# Designing a nanobody against a head-tail adaptor protein

The target was the head-tail adaptor protein from an Omnitrophica bacterium.

Target sequence: MAVQELLMDIGSLRHQVRLETPTTTADGEGGYTTTWALLGVVYAAIEPATQRSLERLVANAVSSDASHVVTVRYLDGVTTKTRVLFLGRVLNVVGIQNVEERNEILRLACTEQVS

Starting nanobody, numbered sequentially along the chain: QVQLQESGGGLVQPGGSLRLSCAASGDVRSILLMGWYRQSPGKQRELVATIFSSGAKDHVYSVKGRFTISRENAKNAWYLQMNSLKPEDTGVYYCHAHTSRNQNSWGQGTQVTVSS

Predicted starting complex, target first:
Amino acid sequence: MAVQELLMDIGSLRHQVRLETPTTTADGEGGYTTTWALLGVVYAAIEPATQRSLERLVANAVSSDASHVVTVRYLDGVTTKTRVLFLGRVLNVVGIQNVEERNEILRLACTEQVS
Amino acid sequence: QVQLQESGGGLVQPGGSLRLSCAASGDVRSILLMGWYRQSPGKQRELVATIFSSGAKDHVYSVKGRFTISRENAKNAWYLQMNSLKPEDTGVYYCHAHTSRNQNSWGQGTQVTVSS
């Protein structure tokens, strides 16, 4: 399946999301605070994770607690410290695939943060 | 290429309300995300609320239910309605726009002070 066909499935990129990268800063009292910087805004497909969908996304798909796979157009700077935010939900990235290493599409294995 | 101007800050008592406004000019059609950040004394600037070009909204937990972001596309403006204000909401509030070219624009900031 061509990269474009896999990633541009009609209707699959329906959510605007923001991606954020953390910065940790000493608080002056021996602890740290985390602030989140905007990495970018993209359209995303957000799907429940399955064992098959987690292959190539995490080092050990069997041990992963990833709940979702998020597919986005390539955005530089996405790491396993990145979080995806949409509709009041926070999805923490735990695995990344740069599809065919072409810098066109990223697939992100995510765990949902409950507050 | 997007210019932003805030207004509406001021001094208010705890429990009070303020409405902040942000007006955008320049390449306003490129804006994908509109928002508000704040910076309290001695702290880093933090996100308060955003609204996407799709209309979807998000708020940080500490202000959820008290602050409401809205937009008025005909005027290229967005607003932060702040209710039930607390002293910890004191700070400089900045409007923010993120564009389709991955550029960020910031206003000059408006002071909000919550004190009795």

All structures and outcomes here were computed, and none has been verified by experiment.

## 1. p.Leu33Gly/p.Asp58Gly

In the starting nanobody, the first parent, Leu33 in CDR1 rested against the target's Val41, and Asp58 in CDR2 formed a salt bridge with the target's Arg18. Changing both to glycine was predicted to destabilize the complex greatly, and no reliable pose emerged. Glycine has no side chain, so losing the hydrophobic contact, the charge pair or both could account for this.

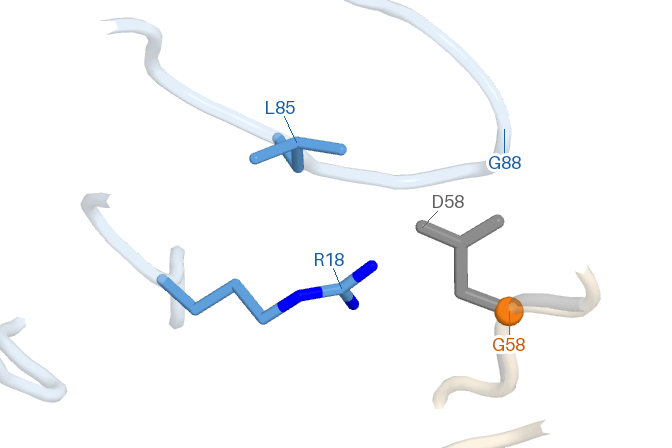
The p.Asp58Gly mutation laid onto the parent's pose near Arg18, Leu85 and Gly88, with the old side chain gray, the new one orange and target residues blue. Dashes in these pictures mark polar contacts in a single prediction; the text goes by what most predictions agree on, which may be fewer bonds.

## 2. p.Leu32Asn/p.Ser54Phe

Leu32 in CDR1 only grazed target Gln16 and Val41, while Ser54 in CDR2 lay against Gln16 and made side-chain and backbone hydrogen bonds with it. The variant was expected to be a much weaker binder. Its position on the target was uncertain. Phenylalanine is bulky and lacks serine's hydroxyl, which may suit Gln16 poorly, although the polar Asn32 could share the blame.

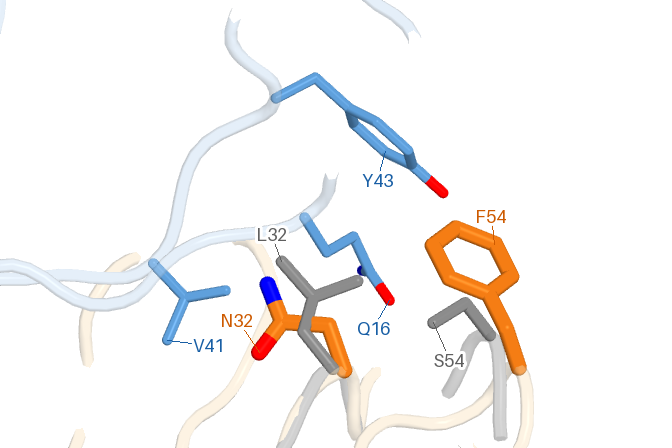
The p.Leu32Asn/p.Ser54Phe mutations laid onto the parent's pose near target Gln16, Val41 and Tyr43.

## 3. p.Asn102Arg

Asn102 in CDR3 made only glancing contact with target Leu39 and Gly40. With arginine there, the nanobody was predicted to bind better, and this variant became the parent. Arg102 hydrogen-bonded to the backbone of target Leu39 and Asp76 and leaned against Leu75. Its length probably let it reach backbone carbonyls that asparagine could not, and a positive charge should be comfortable near an aspartate.

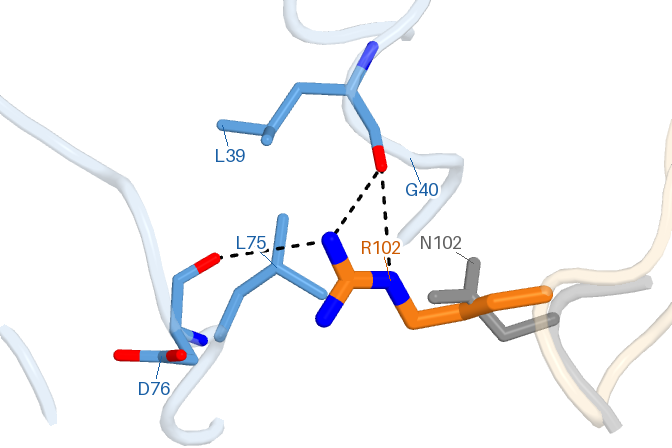
The p.Asn102Arg mutation with target Leu39, Gly40, Leu75 and Asp76.

## 4. p.Leu33Ala/p.Ser53Asp/p.His98Phe

In the new parent, Leu33 packed against target Arg18 and Val41, Ser53 in CDR2 hydrogen-bonded to Gln16, and His98 in CDR3 lay on Leu38 and Val41. This variant underperformed by a wide margin in silico.

Phe98 spread across the target from Leu38 to Val41, and the nanobody's framework gained contacts, Tyr37 with target Arg18 and Glu20 and Leu47 with target Leu85. However, Ala33 scarcely reached the target and Asp53 had no steady partner. Nanobody Leu32, Ser54 and Arg102 also lost contacts. Shrinking Leu33 may have let the binder shift, but the mutations' effects could not be separated.

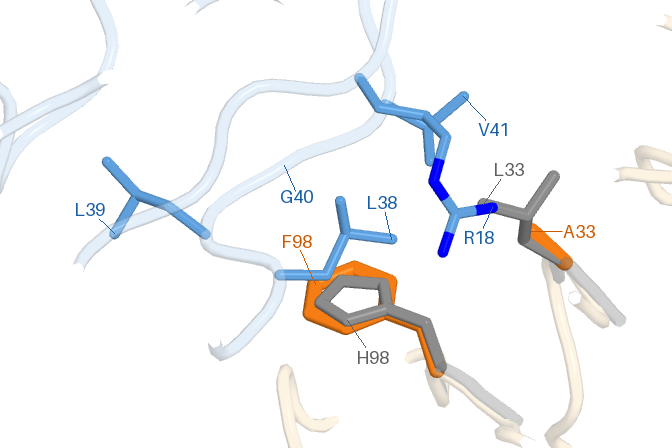
The p.Leu33Ala and p.His98Phe mutations near target Arg18 and Leu38 to Val41, with the parent laid onto the new pose.

## 5. p.His98Phe

Here the ring lying on target Leu38 and Val41 was the only thing changed. The variant was predicted to bind far worse and had no dependable pose. Phenylalanine would seem a natural match for these hydrophobic residues, so the parent's contacts do not explain the result.

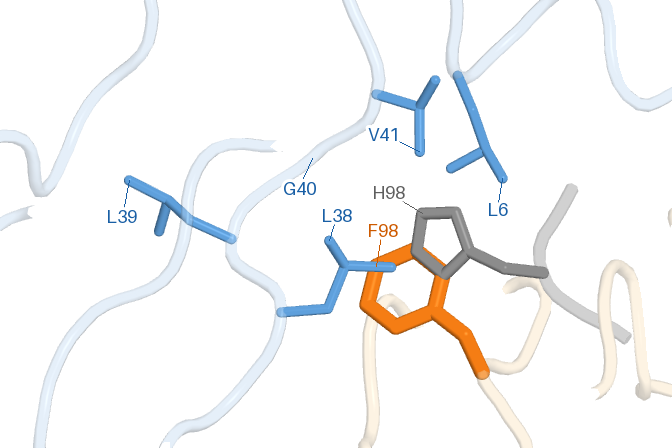
The p.His98Phe mutation with target Leu6 and Leu38 to Val41.

## 6. p.Ser53Asn/p.His98Phe

The same replacement of His98, beside target Leu38 and Val41, was paired with asparagine in place of Ser53, a hydrogen-bond partner of target Gln16. A much weaker binder was expected, and the model could not place it with confidence. Asparagine can form hydrogen bonds, but it evidently did not offset the cost of Phe98 in this parent.

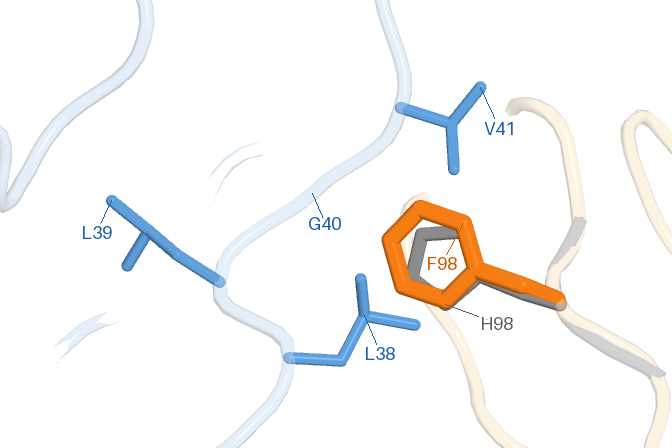
The p.His98Phe mutation laid onto the parent's pose near target Leu38 to Val41.

## 7. p.Lys57Thr

Lys57 in CDR2 had no steady contact with the target. Substituting threonine was predicted to destabilize the complex severely, leaving no trustworthy pose. No lost contact accounts for this, though an indirect effect on the loop, next to Asp58, is possible.

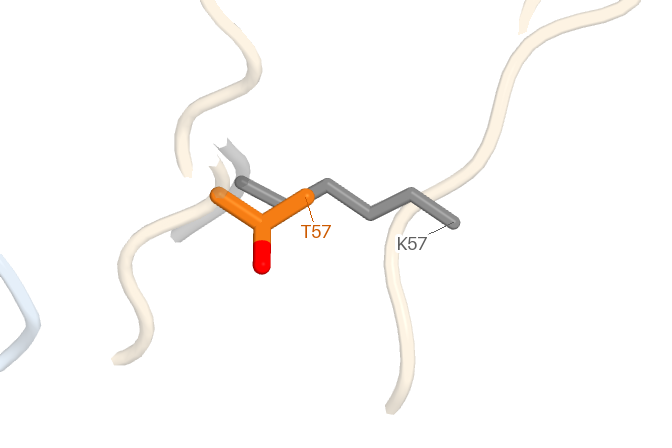
The p.Lys57Thr mutation, with no target residue close enough to be drawn.

## 8. p.Ser53Asp/p.His98Phe/p.Ser100Arg

Ser53 bonded to target Gln16 and His98 touched Leu38 and Val41, whereas Ser100 in CDR3 had no lasting partner. In silico, the variant greatly underperformed the parent. No clear binding mode was found. Since Phe98 alone had fared similarly, the result said little about Asp53 or Arg100.

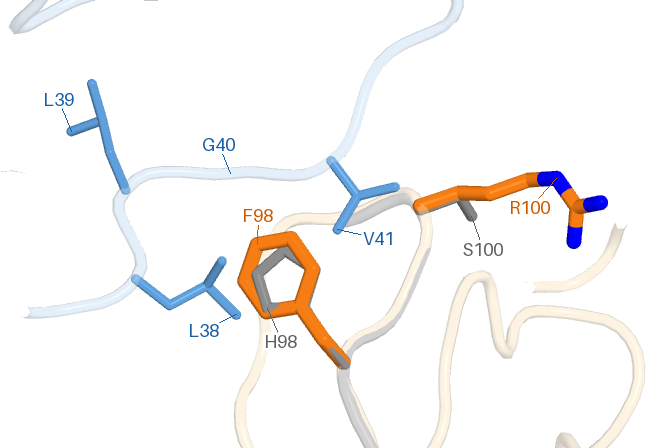
The p.His98Phe and p.Ser100Arg mutations laid onto the parent's pose near target Leu38 to Val41.

## 9. p.Met34Ile/p.Ser53Asp/p.His98Phe

The mutations at Ser53, by target Gln16, and His98, by target Leu38 and Val41, were now joined by one at Met34, a CDR1 residue without steady target contact. This combination was predicted to stabilize the complex, and all three mutations were carried forward.

Asp53 hydrogen-bonded to target Gln16, Phe98 covered Leu38, Gly40 and Val41, and Ile34 stayed out of the interface. Nanobody Tyr37 gained a hydrogen bond to target Arg18, and Asp58 gained one to the backbone of target Leu87. Ser54 lost its backbone bond with Gln16, and Arg102 no longer leaned on Leu75.

Position 34 usually points into a nanobody's core, so isoleucine may have adjusted the loops to accommodate Phe98. That is an inference, because p.Met34Ile was never tried alone.

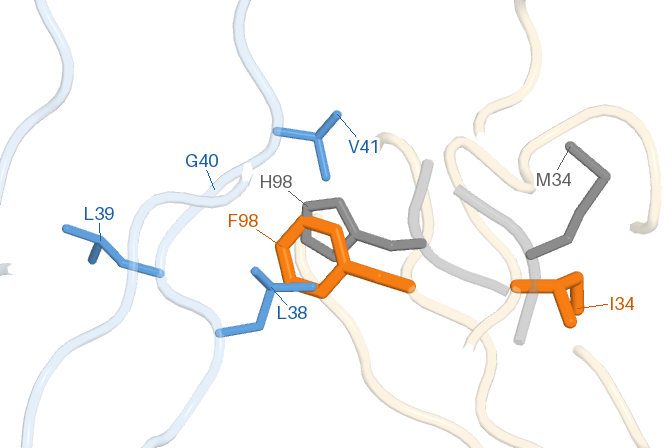
The p.Met34Ile and p.His98Phe mutations with target Leu38 to Val41.

## 10. p.Leu32Ile/p.Ser54Ile/p.His96Trp

Leu32 now sat against target Val41, Ser54 hydrogen-bonded to Gln16, and His96 in CDR3 brushed Arg18 and Leu38. The variant was expected to be a far weaker binder, with no settled pose. As in variant 2, positions 32 and 54 changed together and a hydrophobic group replaced the serine hydroxyl. The large tryptophan may also have crowded target Arg18.

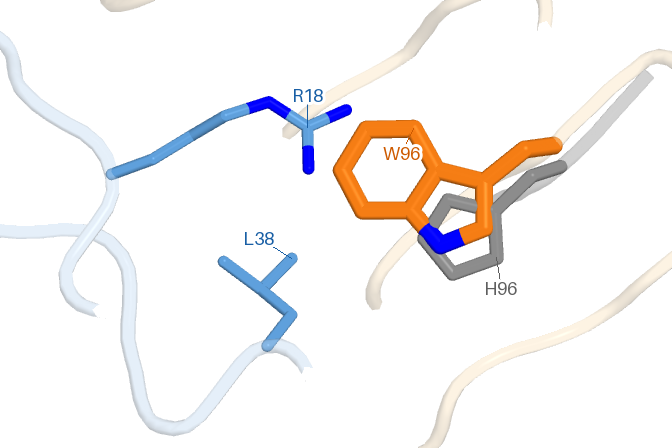
The p.His96Trp mutation laid onto the parent's pose near target Arg18 and Leu38.

## 11. p.Arg102Asp

Arg102 hydrogen-bonded to the backbone of target Leu39. Reversing its charge gave a nanobody predicted to bind much worse, and its docking became uncertain. Aspartate is short, cannot donate a side-chain hydrogen bond to a carbonyl and might be repelled by target Asp76. This fitted the earlier advantage of arginine over asparagine.

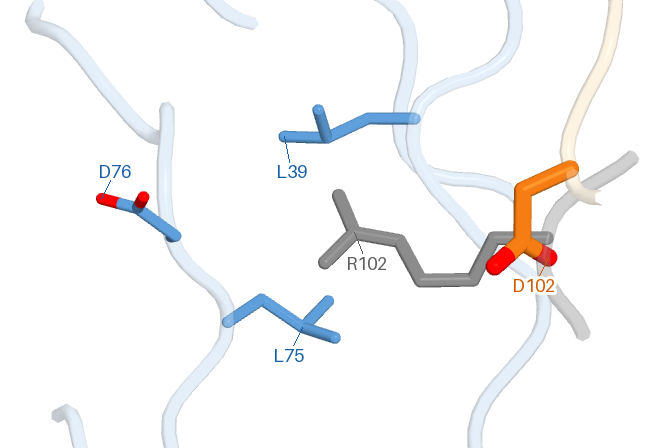
The p.Arg102Asp mutation with target Leu39, Leu75 and Asp76.

## 12. p.Phe52Asp/p.Phe98Val

Phe52 in CDR2 lay across target Gln16, Val17, Arg18 and Val41, and Phe98 covered Leu38, Gly40 and Val41. Replacing both rings was predicted to destabilize the complex sharply. No credible pose remained. The smaller side chains probably left this surface uncovered, and any attraction between Asp52 and target Arg18 was apparently not enough.

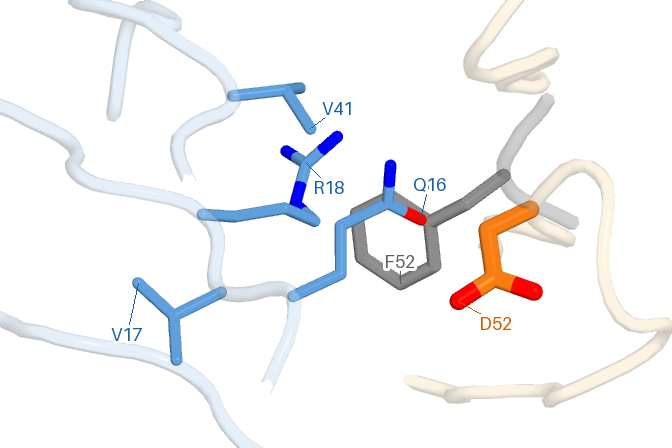
The p.Phe52Asp mutation with target Gln16, Val17, Arg18 and Val41.

## 13. p.Thr50Arg/p.Asn104Ile

Thr50 in CDR2 hydrogen-bonded to target Arg18, and Asn104 in CDR3 just reached Leu38. The pair underperformed badly in silico and yielded no reliable complex. Arg50 is the likelier cause, since it would put a long, positive side chain against another arginine, but it was not tested separately.

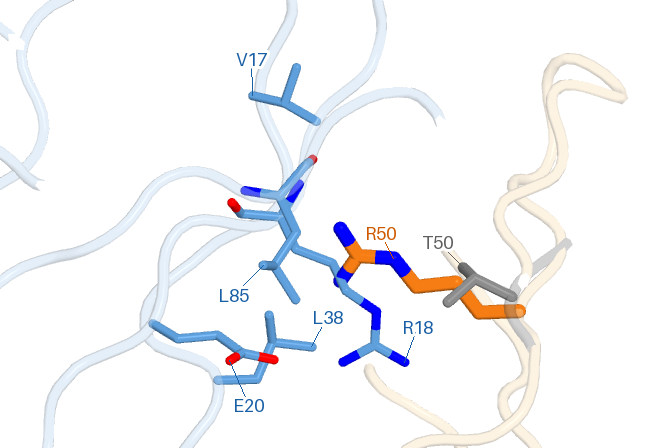
The p.Thr50Arg mutation laid onto the parent's pose near target Arg18, Glu20 and Leu38.

## 14. p.Leu33Pro/p.Phe52Trp/p.Phe98Leu

These three residues surrounded target Val41, with Leu33 also touching Arg18 and Leu38, Phe52 spanning Gln16 to Arg18, and Phe98 meeting Leu38 and Gly40. The resulting nanobody was expected to be a much weaker binder, and its orientation was unresolved. All the replacements were largely nonpolar, which suggests that shape mattered too. Proline restricts the backbone, tryptophan needs more room, and leucine lacks a flat face.

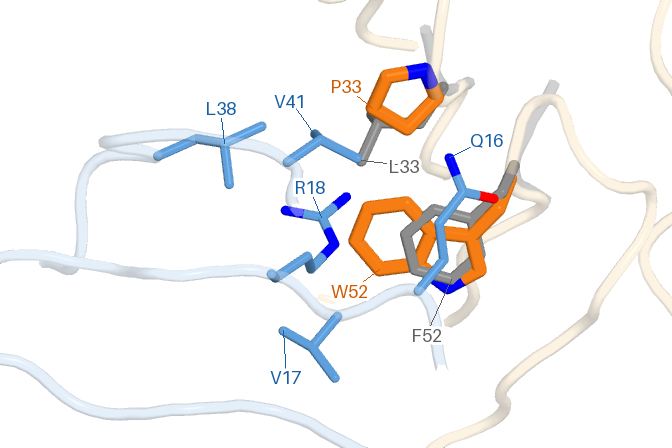
The p.Leu33Pro and p.Phe52Trp mutations laid onto the parent's pose near target Gln16 to Arg18, Leu38 and Val41.

## 15. p.Leu32Met/p.Phe52Val/p.Arg102Ile

Leu32 touched target Val41, Phe52 bridged Val41 and the strand from Gln16 to Arg18, and Arg102 bonded to the Leu39 backbone. Binding was predicted to be far worse, without a well-defined pose. Valine would cover less surface than the ring, and isoleucine's side chain cannot hydrogen-bond. Either loss might have sufficed, so Met32 could not be judged.

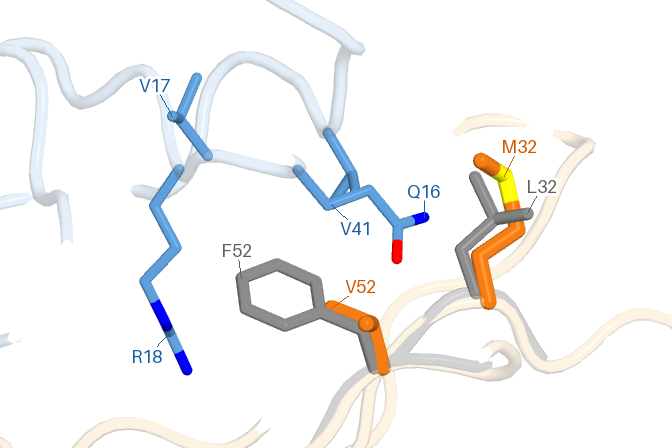
The p.Leu32Met and p.Phe52Val mutations laid onto the parent's pose near target Gln16 to Arg18 and Val41.

## 16. p.Phe52Ser/p.Asn104Tyr

Phe52, over target Gln16 to Arg18 and Val41, became serine, while Asn104, at the edge of target Leu38, became tyrosine. These mutations were predicted to destabilize the complex heavily, and the model found no convincing arrangement. Loss of the ring's broad contact is a plausible reason. Every replacement of Phe52 had fared poorly, though always alongside other mutations.

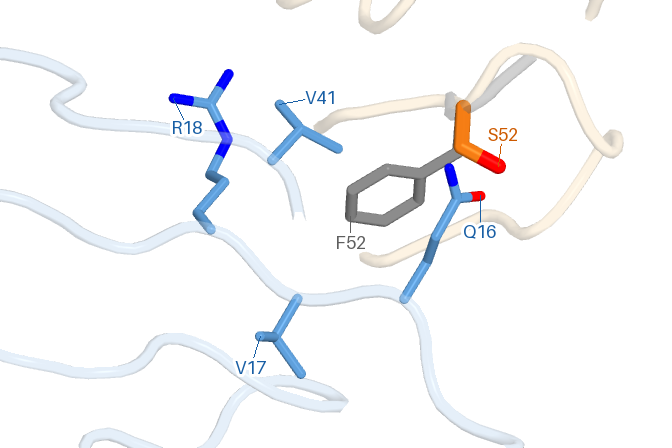
The p.Phe52Ser mutation laid onto the parent's pose near target Gln16 to Arg18 and Val41.

## 17. p.Lys57Ala

In this parent, Lys57 lightly touched target Leu87. The alanine variant was predicted to bind about equally well and was not kept. Ala57 made no steady target contact, suggesting that the lysine contributed little in this background.

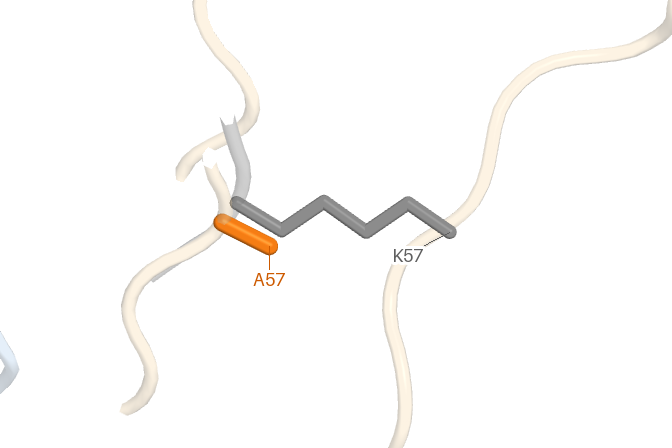
The p.Lys57Ala mutation, with no target residue near enough to be drawn.

## 18. p.Gly35Ala/p.Phe98Tyr

Gly35 in CDR1 skimmed target Arg18, and Phe98 lay over Leu38, Gly40 and Val41. The variant performed on a par with the parent in silico, and the parent stayed.

Ala35 and Tyr98 kept the contacts of the residues they replaced. Nanobody Thr50 gained packing against target Arg18, and Ser54 regained its backbone bond with Gln16. Meanwhile, Leu32 lost target Val41, and Leu33 lost Arg18 and Leu38. These changes may have cancelled out, with tyrosine preserving the flat aromatic face.

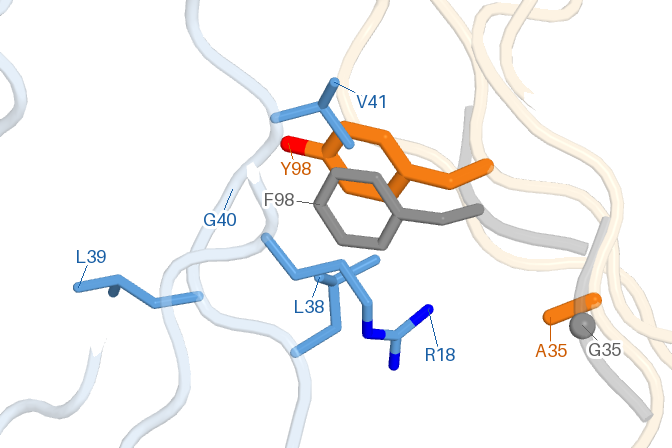
The p.Gly35Ala/p.Phe98Tyr mutations with target Arg18 and Leu38 to Val41.

## 19. p.Ile31Leu/p.Lys57Thr

Ile31 in CDR1 had no consistent target contact, and Lys57 only brushed target Leu87. This variant was expected to be a stronger binder and became the parent. Neither new residue steadily touched the target, so the contacts offer no explanation. Thr57 alone had fared very poorly in an earlier parent, so its effect probably depended on Leu31, on the mutations from variant 9, or on both.

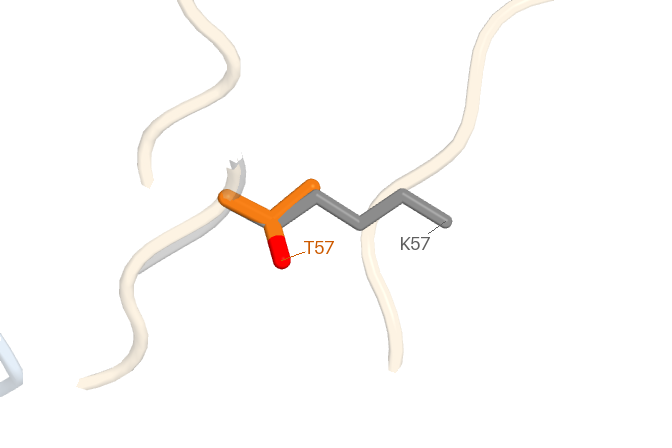
The p.Lys57Thr mutation, with no target residue within drawing range.

## The final design

Variant 19 was the best overall, carrying p.Ile31Leu/p.Met34Ile/p.Ser53Asp/p.Lys57Thr/p.His98Phe/p.Asn102Arg. It was predicted to bind far better than the starting nanobody, although confidence in its interface was only moderate.

Final sequence: QVQLQESGGGLVQPGGSLRLSCAASGDVRSLLLIGWYRQSPGKQRELVATIFDSGATDHVYSVKGRFTISRENAKNAWYLQMNSLKPEDTGVYYCHAFTSRRQNSWGQGTQVTVSS

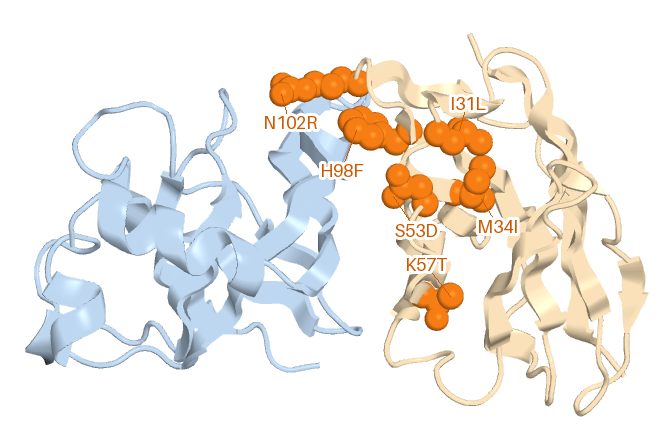
The final complex, with the target pale blue, the nanobody pale orange and the side chains that differ from the start as orange spheres.

## What the predictions favored

The predictions favored nonpolar cover for the target strands around Val41. Nanobody Leu32 and Leu33 supplied aliphatic packing, Phe52 reached across to Gln16, Val17 and Arg18, and an aromatic ring at 98 covered Leu38, Gly40 and Val41. Phenylalanine, or tyrosine with Ala35, served there only in designs containing Ile34 and Asp53.

Around this patch, polar partners were favored. Nanobody Asp53 and Ser54 bonded to target Gln16, while Tyr37 and Thr50 bonded to Arg18, which Leu47 also touched. Asp58 bonded to the backbone of target Leu87 and Gly88, and Gln44 to that of Thr34. Arginine was preferred at 102, although it was not among the final model's main contacts.

The predictions argued against aspartate at 102 and, less directly because mutations came in groups, against replacing Leu33 or Phe52, placing a hydrophobic residue at 54, or crowding target Arg18 from positions 50 and 96. They also favored judging mutations in context, since Phe98 and Thr57 each fared poorly alone yet belonged to the best design.